# Tuning a nanobody against a YbjN domain protein

The nanobody covers a mostly helical surface of a YbjN domain-containing protein from Cupriavidus, where hydrophobic side chains lie among charged ones beside a short stretch of loop. All structures and binding outcomes here come from computation, and none from experiment.

Target sequence: MNQYAEQFKDFLEKALADPELAAVAQPGQDFEADSFRCFALQTVYGTVLIDTSYGFVNSRFVSIVTFSWLRKLGEGDLQKAVVLTVYLNQHGAMTIDSDGSFQWAFGRDDAQDKELAWRVLGHLFMGIEAQLSRLTTSF

Starting nanobody: QVQLQESGGGLVQAGGSLRLSCAASGSVLSKAIAGWYRQAPGKQREFVAISGAFMSKPAGSVKGRFTISRDNAKNTVYLQMNSLEPEDTAVYYCNVFFRFSNYWGQGTQVTVSA

Structure prediction before any mutation:
Amino acid sequence: MNQYAEQFKDFLEKALADPELAAVAQPGQDFEADSFRCFALQTVYGTVLIDTSYGFVNSRFVSIVTFSWLRKLGEGDLQKAVVLTVYLNQHGAMTIDSDGSFQWAFGRDDAQDKELAWRVLGHLFMGIEAQLSRLTTSF
Amino acid sequence: QVQLQESGGGLVQAGGSLRLSCAASGSVLSKAIAGWYRQAPGKQREFVAISGAFMSKPAGSVKGRFTISRDNAKNTVYLQMNSLEPEDTAVYYCNVFFRFSNYWGQGTQVTVSA
Repeated sequence: MNQYAEQFKDFLEKALADPELAAVAQPGQDFEADSFRCFALQTVYGTVLIDTSYGFVNSRFVSIVTFSWLRKLGEGDLQKAVVLTVYLNQHGAMTIDSDGSFQWAFGRDDAQDKELAWRVLGHLFMGIEAQLSRLTTSF
Repeated sequence: QVQLQESGGGLVQAGGSLRLSCAASGSVLSKAIAGWYRQAPGKQREFVAISGAFMSKPAGSVKGRFTISRDNAKNTVYLQMNSLEPEDTAVYYCNVFFRFSNYWGQGTQVTVSA
């Protein structure tokens, strides 16, 4: 299973080396929990943790990549909130919809990968914006 | 398709100020993430600032001098540039993320003379 999650991690790290993307998100320090299941992004919105797992969509095996934003809830309290979920199939394609049109192939063409990384970051940042809206209304 | 039109560039002496504007077509900005990038001759495009509905952040190199803001009623994002230095000379580009797409304006020239 980890091969598709590892391919996604490699895709994302390679794309984030581009100066345009590096300015808004960079790979953070990896945390050892049997390696590539959990790593971090340092973003203009703060730290995002990336967890990987697996599941099924329409009886097909998929990898699940979960992006969680670290947020403070008052002084000293740190929680994580899921802000984006990406599904990967066994053909190196991804979707954000669990009912699954796996339209976006990665790891095949550098220019397409850069555009795809921008789309992933855009969805990630909009997810964080939604969490910020909840914190504003909760206070 | 979102179309972006930058304005407000020009020639200014060091220490001066400019305010750039980016007008977006449609009423998309309230549902978008907007930013500014710049490109000096012979250099790669460089991040300047980003704004969402609830957060904004300048690049470290311009923190304290540049402020990004937005007016959703006018569907416009702004870059207020203070204490300009010759190294700020560049073409400044507006950038908007909306839904699945990343849109760029045509750019506005800022030239800072010593």

Numbering is sequential along each chain, not an antibody scheme. Mutations are always in the binder, and each mutant is built on and compared with the template, the best design so far.

## 1. F97Y

F97, in CDR3, rests against target W118. How should F97Y rank against the template?

Level with it, by prediction, so the template stays. Y97 meets target G122 and M126 and hydrogen-bonds to H123, while binder Y37 takes up target W118. The exchange appears even.

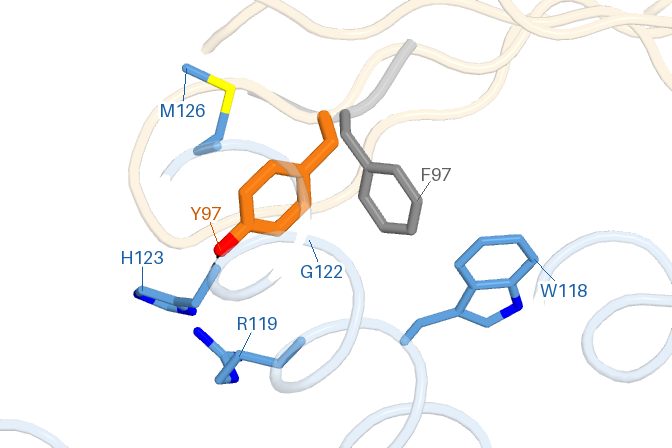
F97Y, with the old side chain gray, the new one orange, and target W118, R119, G122, H123 and M126 blue. Only one of the repeated predictions is pictured each time, with dashes for its possible hydrogen bonds; the text follows the consensus of the predictions, so the two can differ.

## 2. S51D and F97V

S51, in CDR2, has no stable target contact; F97 touches target W118. How does this pair change binding?

It erodes predicted binding. The mutant has no reliable modelled placement, so contacts cannot say which mutation is responsible.

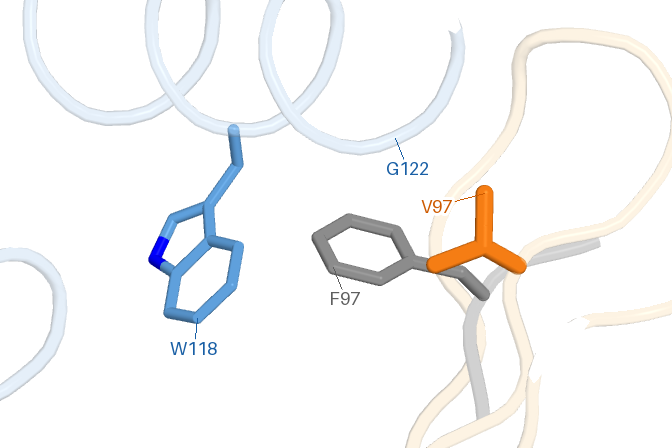
F97V beside target W118 and G122.

## 3. I33P and S51F

I33, in CDR1, lies against target F125 and M126, while S51 has no regular partner. Would this mutant bind less well than the template?

Yes, it is expected to, and its position on the target is uncertain. Proline might distort the backbone, or phenylalanine might crowd CDR2.

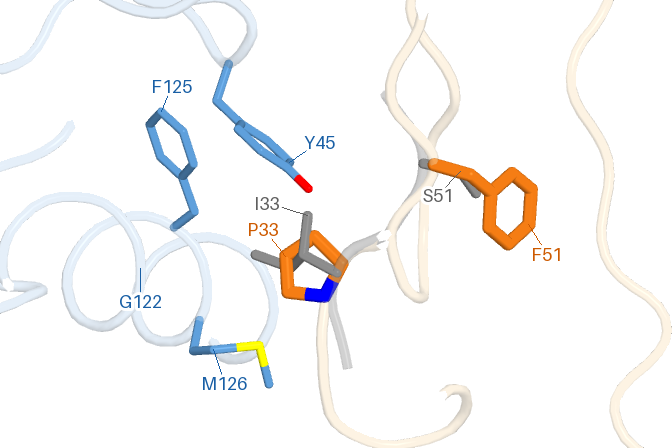
I33P and S51F, overlaid on the template's pose, near target Y45, F125 and M126.

## 4. G52D and F97Y

G52, in CDR2, grazes target Y45 and E129; F97 contacts target W118. Is this pair an improvement or a liability?

A predicted liability, with no dependable complex. Since F97Y alone is neutral, suspicion falls on G52D, which may put an acid too near target E129 or fill space that glycine leaves free.

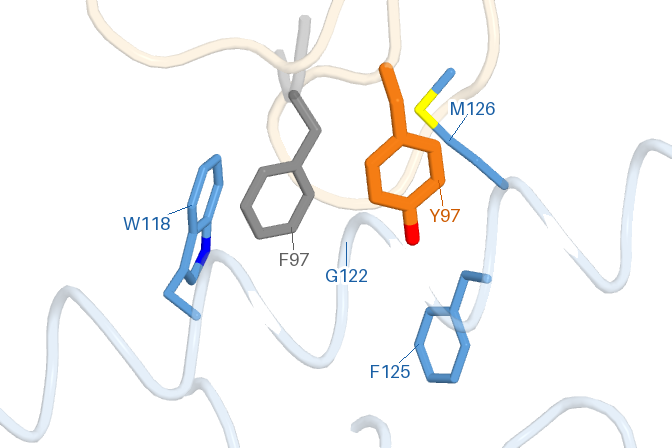
F97Y among target W118, G122, F125 and M126.

## 5. K31W and F97H

K31, in CDR1, brushes target M126, and F97 leans on target W118. What impact do these mutations have?

Most likely negative, the computation says, though it settles on no clear arrangement. Histidine may be too polar or tryptophan too bulky.

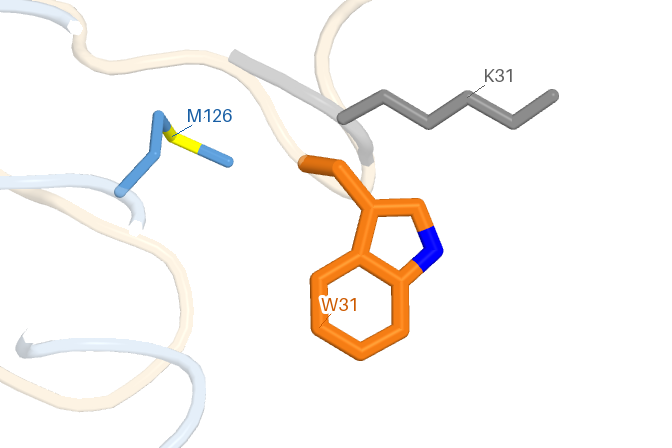
K31W, overlaid on the template's pose, near target M126.

## 6. G52Y and R99W

G52 lies just within reach of target Y45 and E129; R99, in CDR3, makes no lasting contact. Where should this mutant rank?

Below the template in predicted binding. Its contacts are unresolved. Both mutants that replace G52 lose ground, hinting at limited room, but each carries a second mutation.

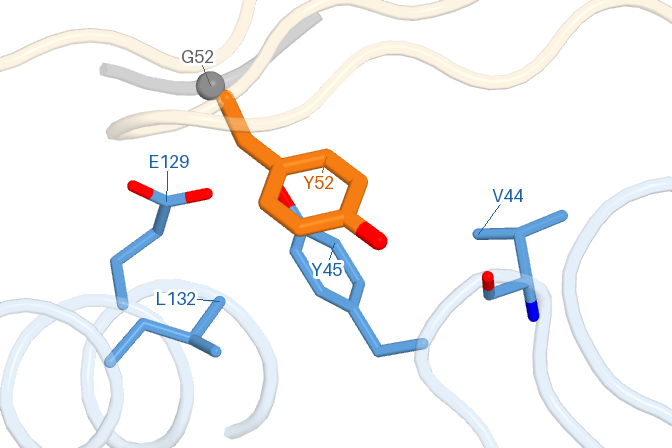
G52Y, overlaid on the template's pose, near target V44, Y45, E129 and L132.

## 7. I50M and F100L

I50, in CDR2, touches target V44. F100, in CDR3, sits against target I96, W104 and H123, and its backbone hydrogen-bonds to target R119. What does this pair do to binding?

It weakens predicted binding. With two changes and no trustworthy geometry, the cause remains open.

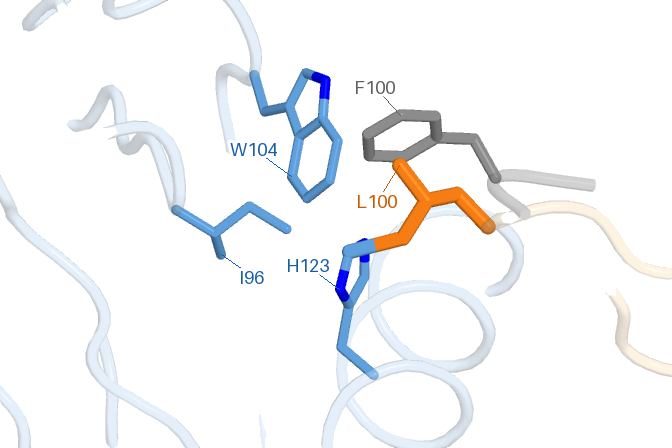
F100L beside target I96, W104 and H123.

## 8. F100S

Here F100 changes alone, giving up the ring that meets target I96, W104 and H123. Would F100S bind less well?

No, it is predicted to bind better and becomes the template. S100 keeps the backbone bond to target R119 and hydrogen-bonds to H123. Binder F97 shifts from target W118 to H123, while binder Y37 and I33 gain target W118 and E129, respectively. A small side chain may let the surrounding interface settle more comfortably.

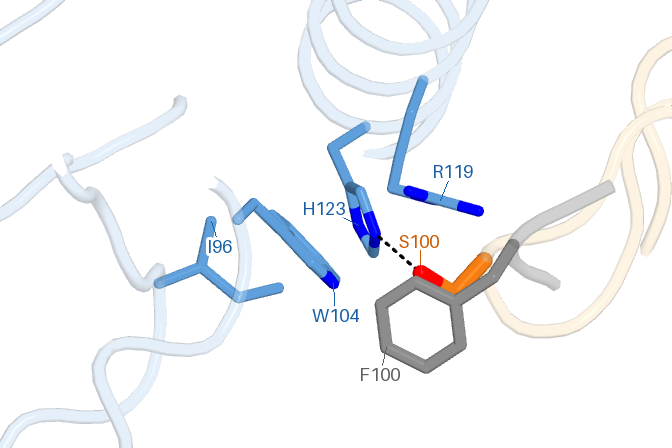
F100S with target I96, W104, R119 and H123.

## 9. I33F and A53K

I33 now contacts target F125, M126 and E129, and the backbone of A53, in CDR2, bonds to that glutamate. Does this pair help or hurt?

It is a large predicted liability, leaving no credible placement. A ring at 33 may overfill a snug site, although A53K could also contribute.

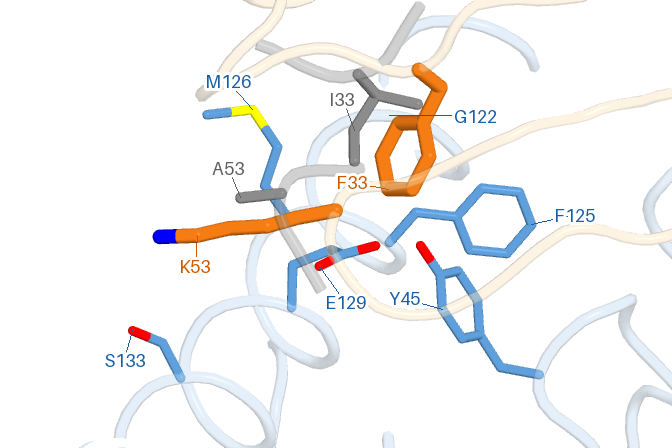
I33F and A53K near target Y45, F125, M126 and E129.

## 10. V28T and F98D

Neither V28, in CDR1, nor F98, in CDR3, touches the target consistently. How would you describe the impact of these mutations?

Strongly positive in the prediction, and both enter the template. T28 still has no stable contact, and D98 only skims target W118, R119 and G122. Elsewhere, binder Y37 bonds to the backbone of target E20, and binder I50 and F97 gain target V24 and W118. Binder I33, Y37 and F47 lose target E129, W118 and V24, respectively.

Direct contacts do not explain so large a gain. Replacing idle hydrophobic groups with polar ones may favor a better loop shape, but neither mutation can be credited alone.

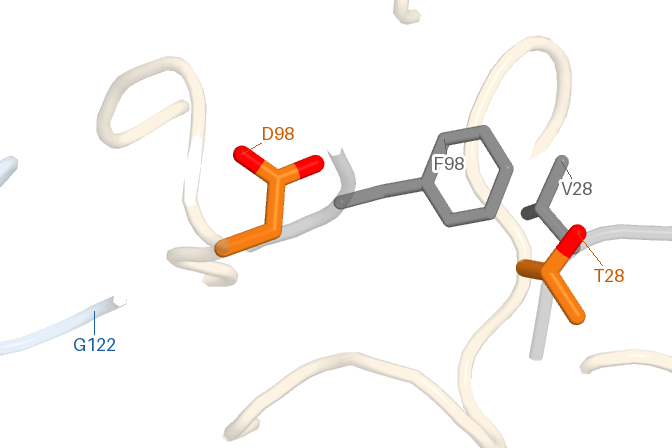
F98D and V28T, shown with target G122.

## 11. S101G and N102H

In CDR3, S101 lacks a regular partner and N102 rests on target W118. How should this mutant rank?

Above the template, by prediction, so both mutations carry forward. G101 brushes target R119, and H102 adds a hydrogen bond to its packing against target W118. That bond or glycine's backbone freedom could account for the gain.

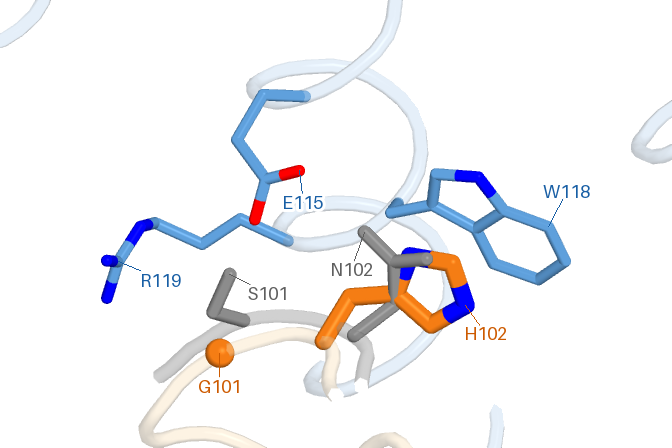
N102H and S101G near target E115, W118 and R119.

## 12. F54R and H102N

F54, in CDR2, covers target E129, L132, S133 and T136, with a backbone bond to E129. H102 bonds to target W118. How does binding change?

Predicted binding stays about as it is, and the template is kept. R54 retains the backbone bond, touches target L132 and S133, and hydrogen-bonds to T136. N102 touches target W118 without bonding. The effects may be small or may cancel.

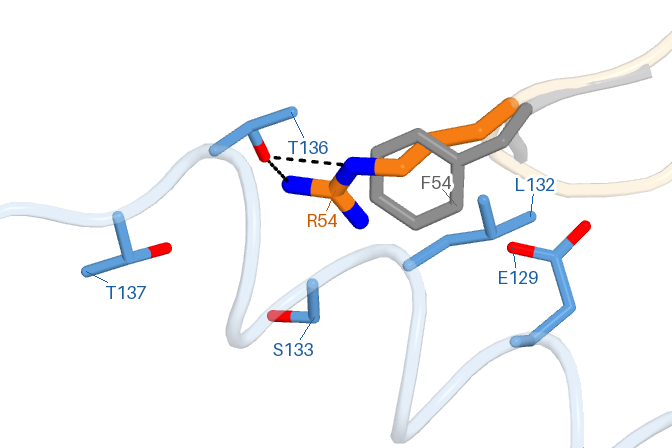
F54R beside target E129, L132, S133 and T136.

## 13. M55K and S100R

M55, in CDR2, lies on target V44 and Y45; S100 now bonds only through its backbone, to target R119. Would this mutant bind less well?

Yes, according to the prediction. K55 keeps target Y45 and gains a backbone bond to E129 but loses V44. R100 keeps its backbone bond, while binder H102 loses its bond to target W118. Lysine may suit the hydrophobic loop poorly, or arginine may be repelled by target R119.

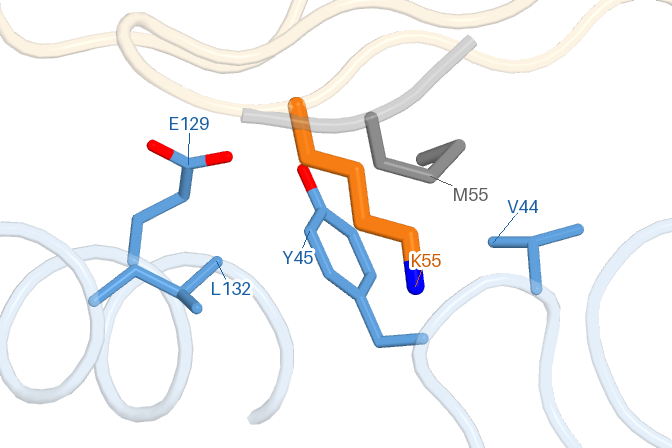
M55K among target V44, Y45, E129 and L132.

## 14. A53K and M55I

A53 bonds through its backbone to target E129, and M55 spans target V44 and Y45. Is this pair an asset or a liability?

A predicted liability. Both new residues make backbone bonds to target E129, but K53 adds no salt bridge, and I55 trades target V44 for L132. Packing shifts elsewhere too, with binder I33 losing target Y45. Unbranched methionine may fit this loop better, though the mutations are not separated.

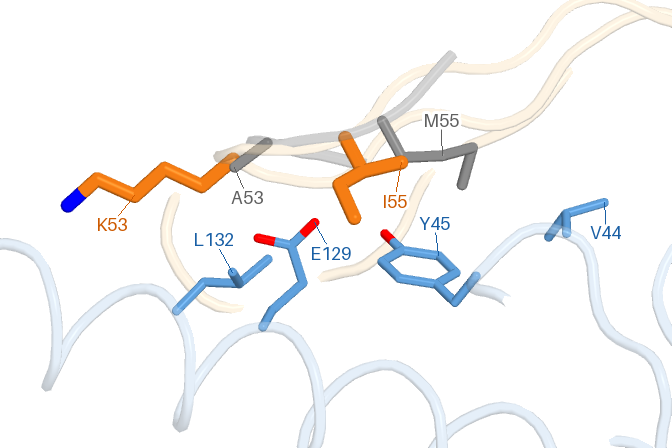
M55I and A53K near target V44, Y45, E129 and L132.

## 15. F97L

F97 now nestles among target W118, L121, G122 and F125. What is the impact of F97L?

Most likely negligible, by computation, so F97 stays. Leucine reaches the same residues, suggesting that hydrophobic bulk matters more here than aromaticity.

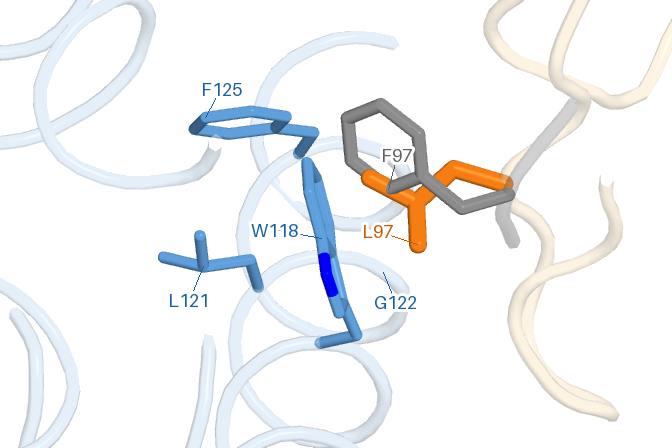
F97L against target W118, L121, G122 and F125.

## 16. K31Q

K31 makes only glancing contact with target M126. Where should K31Q rank?

Level in predicted binding, leaving the template unchanged. Q31 touches target M126 just as lightly, so the charge probably matters little.

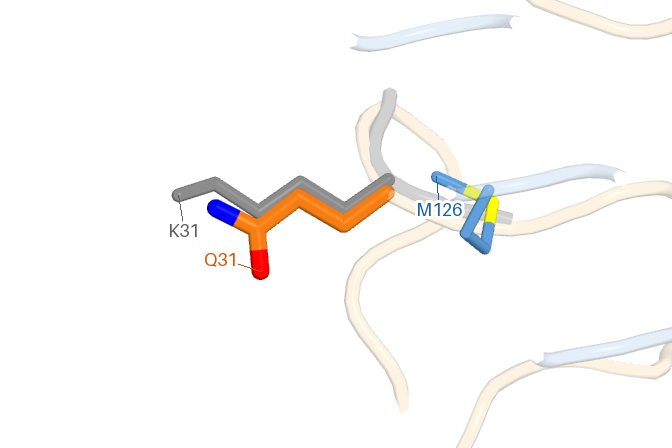
K31Q beside target M126.

## 17. K57V and S100E

K57, in CDR2, leans on target V44, and the S100 backbone bonds to target R119. What happens to binding?

It is predicted to weaken. V57 still meets target V44, but binder M55 loses it, and E100 only grazes target R119. The lost backbone bond may be the cost; opposite charges nearby do not guarantee a salt bridge.

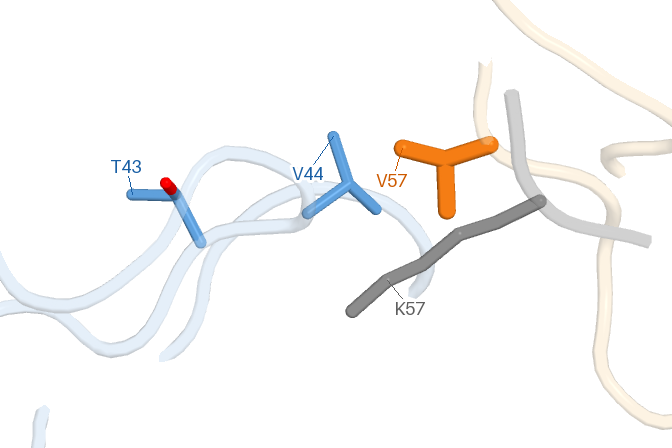
K57V beside target T43 and V44.

## 18. N95F

N95, in CDR3, lightly touches target W118. Would N95F bind less well than the template?

Yes, that is the prediction. F95 finds no stable target contact. Binder I50, M55 and F97 lose target V24, V44 and L121, respectively, although other contacts form. The ring may disturb its neighbors without offering packing of its own.

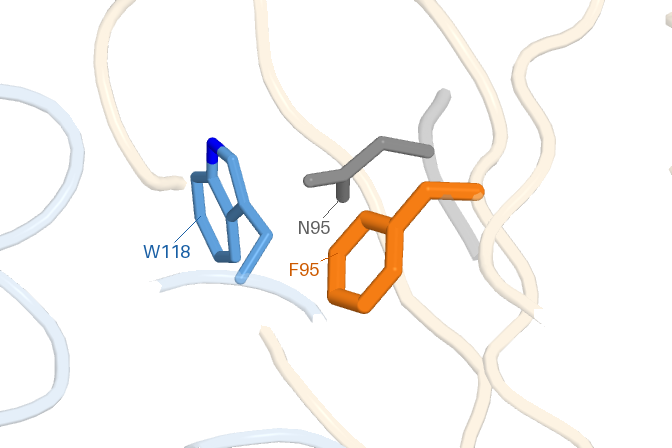
N95F near target W118.

## What this target wants from a binder

The best design carries V28T, F98D, F100S, S101G and N102H. It is predicted to bind far better than the start, with a confidently modelled interface.

Final sequence: QVQLQESGGGLVQAGGSLRLSCAASGSTLSKAIAGWYRQAPGKQREFVAISGAFMSKPAGSVKGRFTISRDNAKNTVYLQMNSLEPEDTAVYYCNVFDRSGHYWGQGTQVTVSA

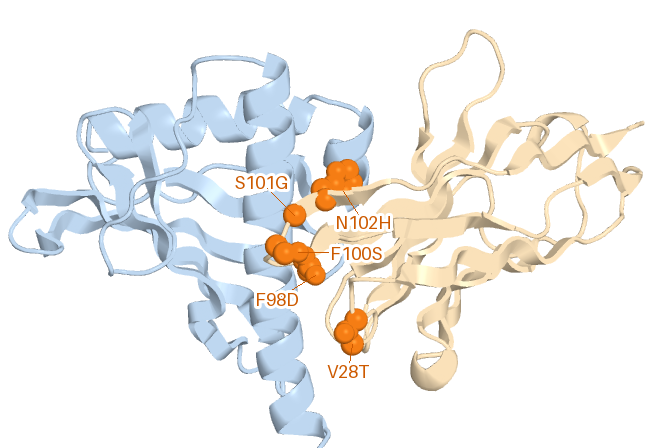
The final complex, with the target pale blue, the binder pale orange and side chains that differ from the start as orange spheres.

The predictions favor hydrophobic binder residues over the target's hydrophobic patches: I33 on target Y45, F125 and M126, I50 on target V24 and V44, M55 on target V44 and Y45, and phenylalanine or leucine at 97 between target W118 and F125.

Polar anchors surround these. Binder Y37 bonds to the backbone of target E20, and binder R45 forms a salt bridge with its side chain. The backbone at binder 53 and 54 holds target E129, that at 99 and 100 holds target R119, and binder H102 engages target W118. Small serine is favored at 100, as are the pairs T28 with D98 and G101 with H102.

The predictions disfavor phenylalanine at 95 or 100. Less certainly, because the evidence comes from paired mutations, they also disfavor long charged side chains at 100 and the tested replacements of binder I33, S51, G52, A53 and M55.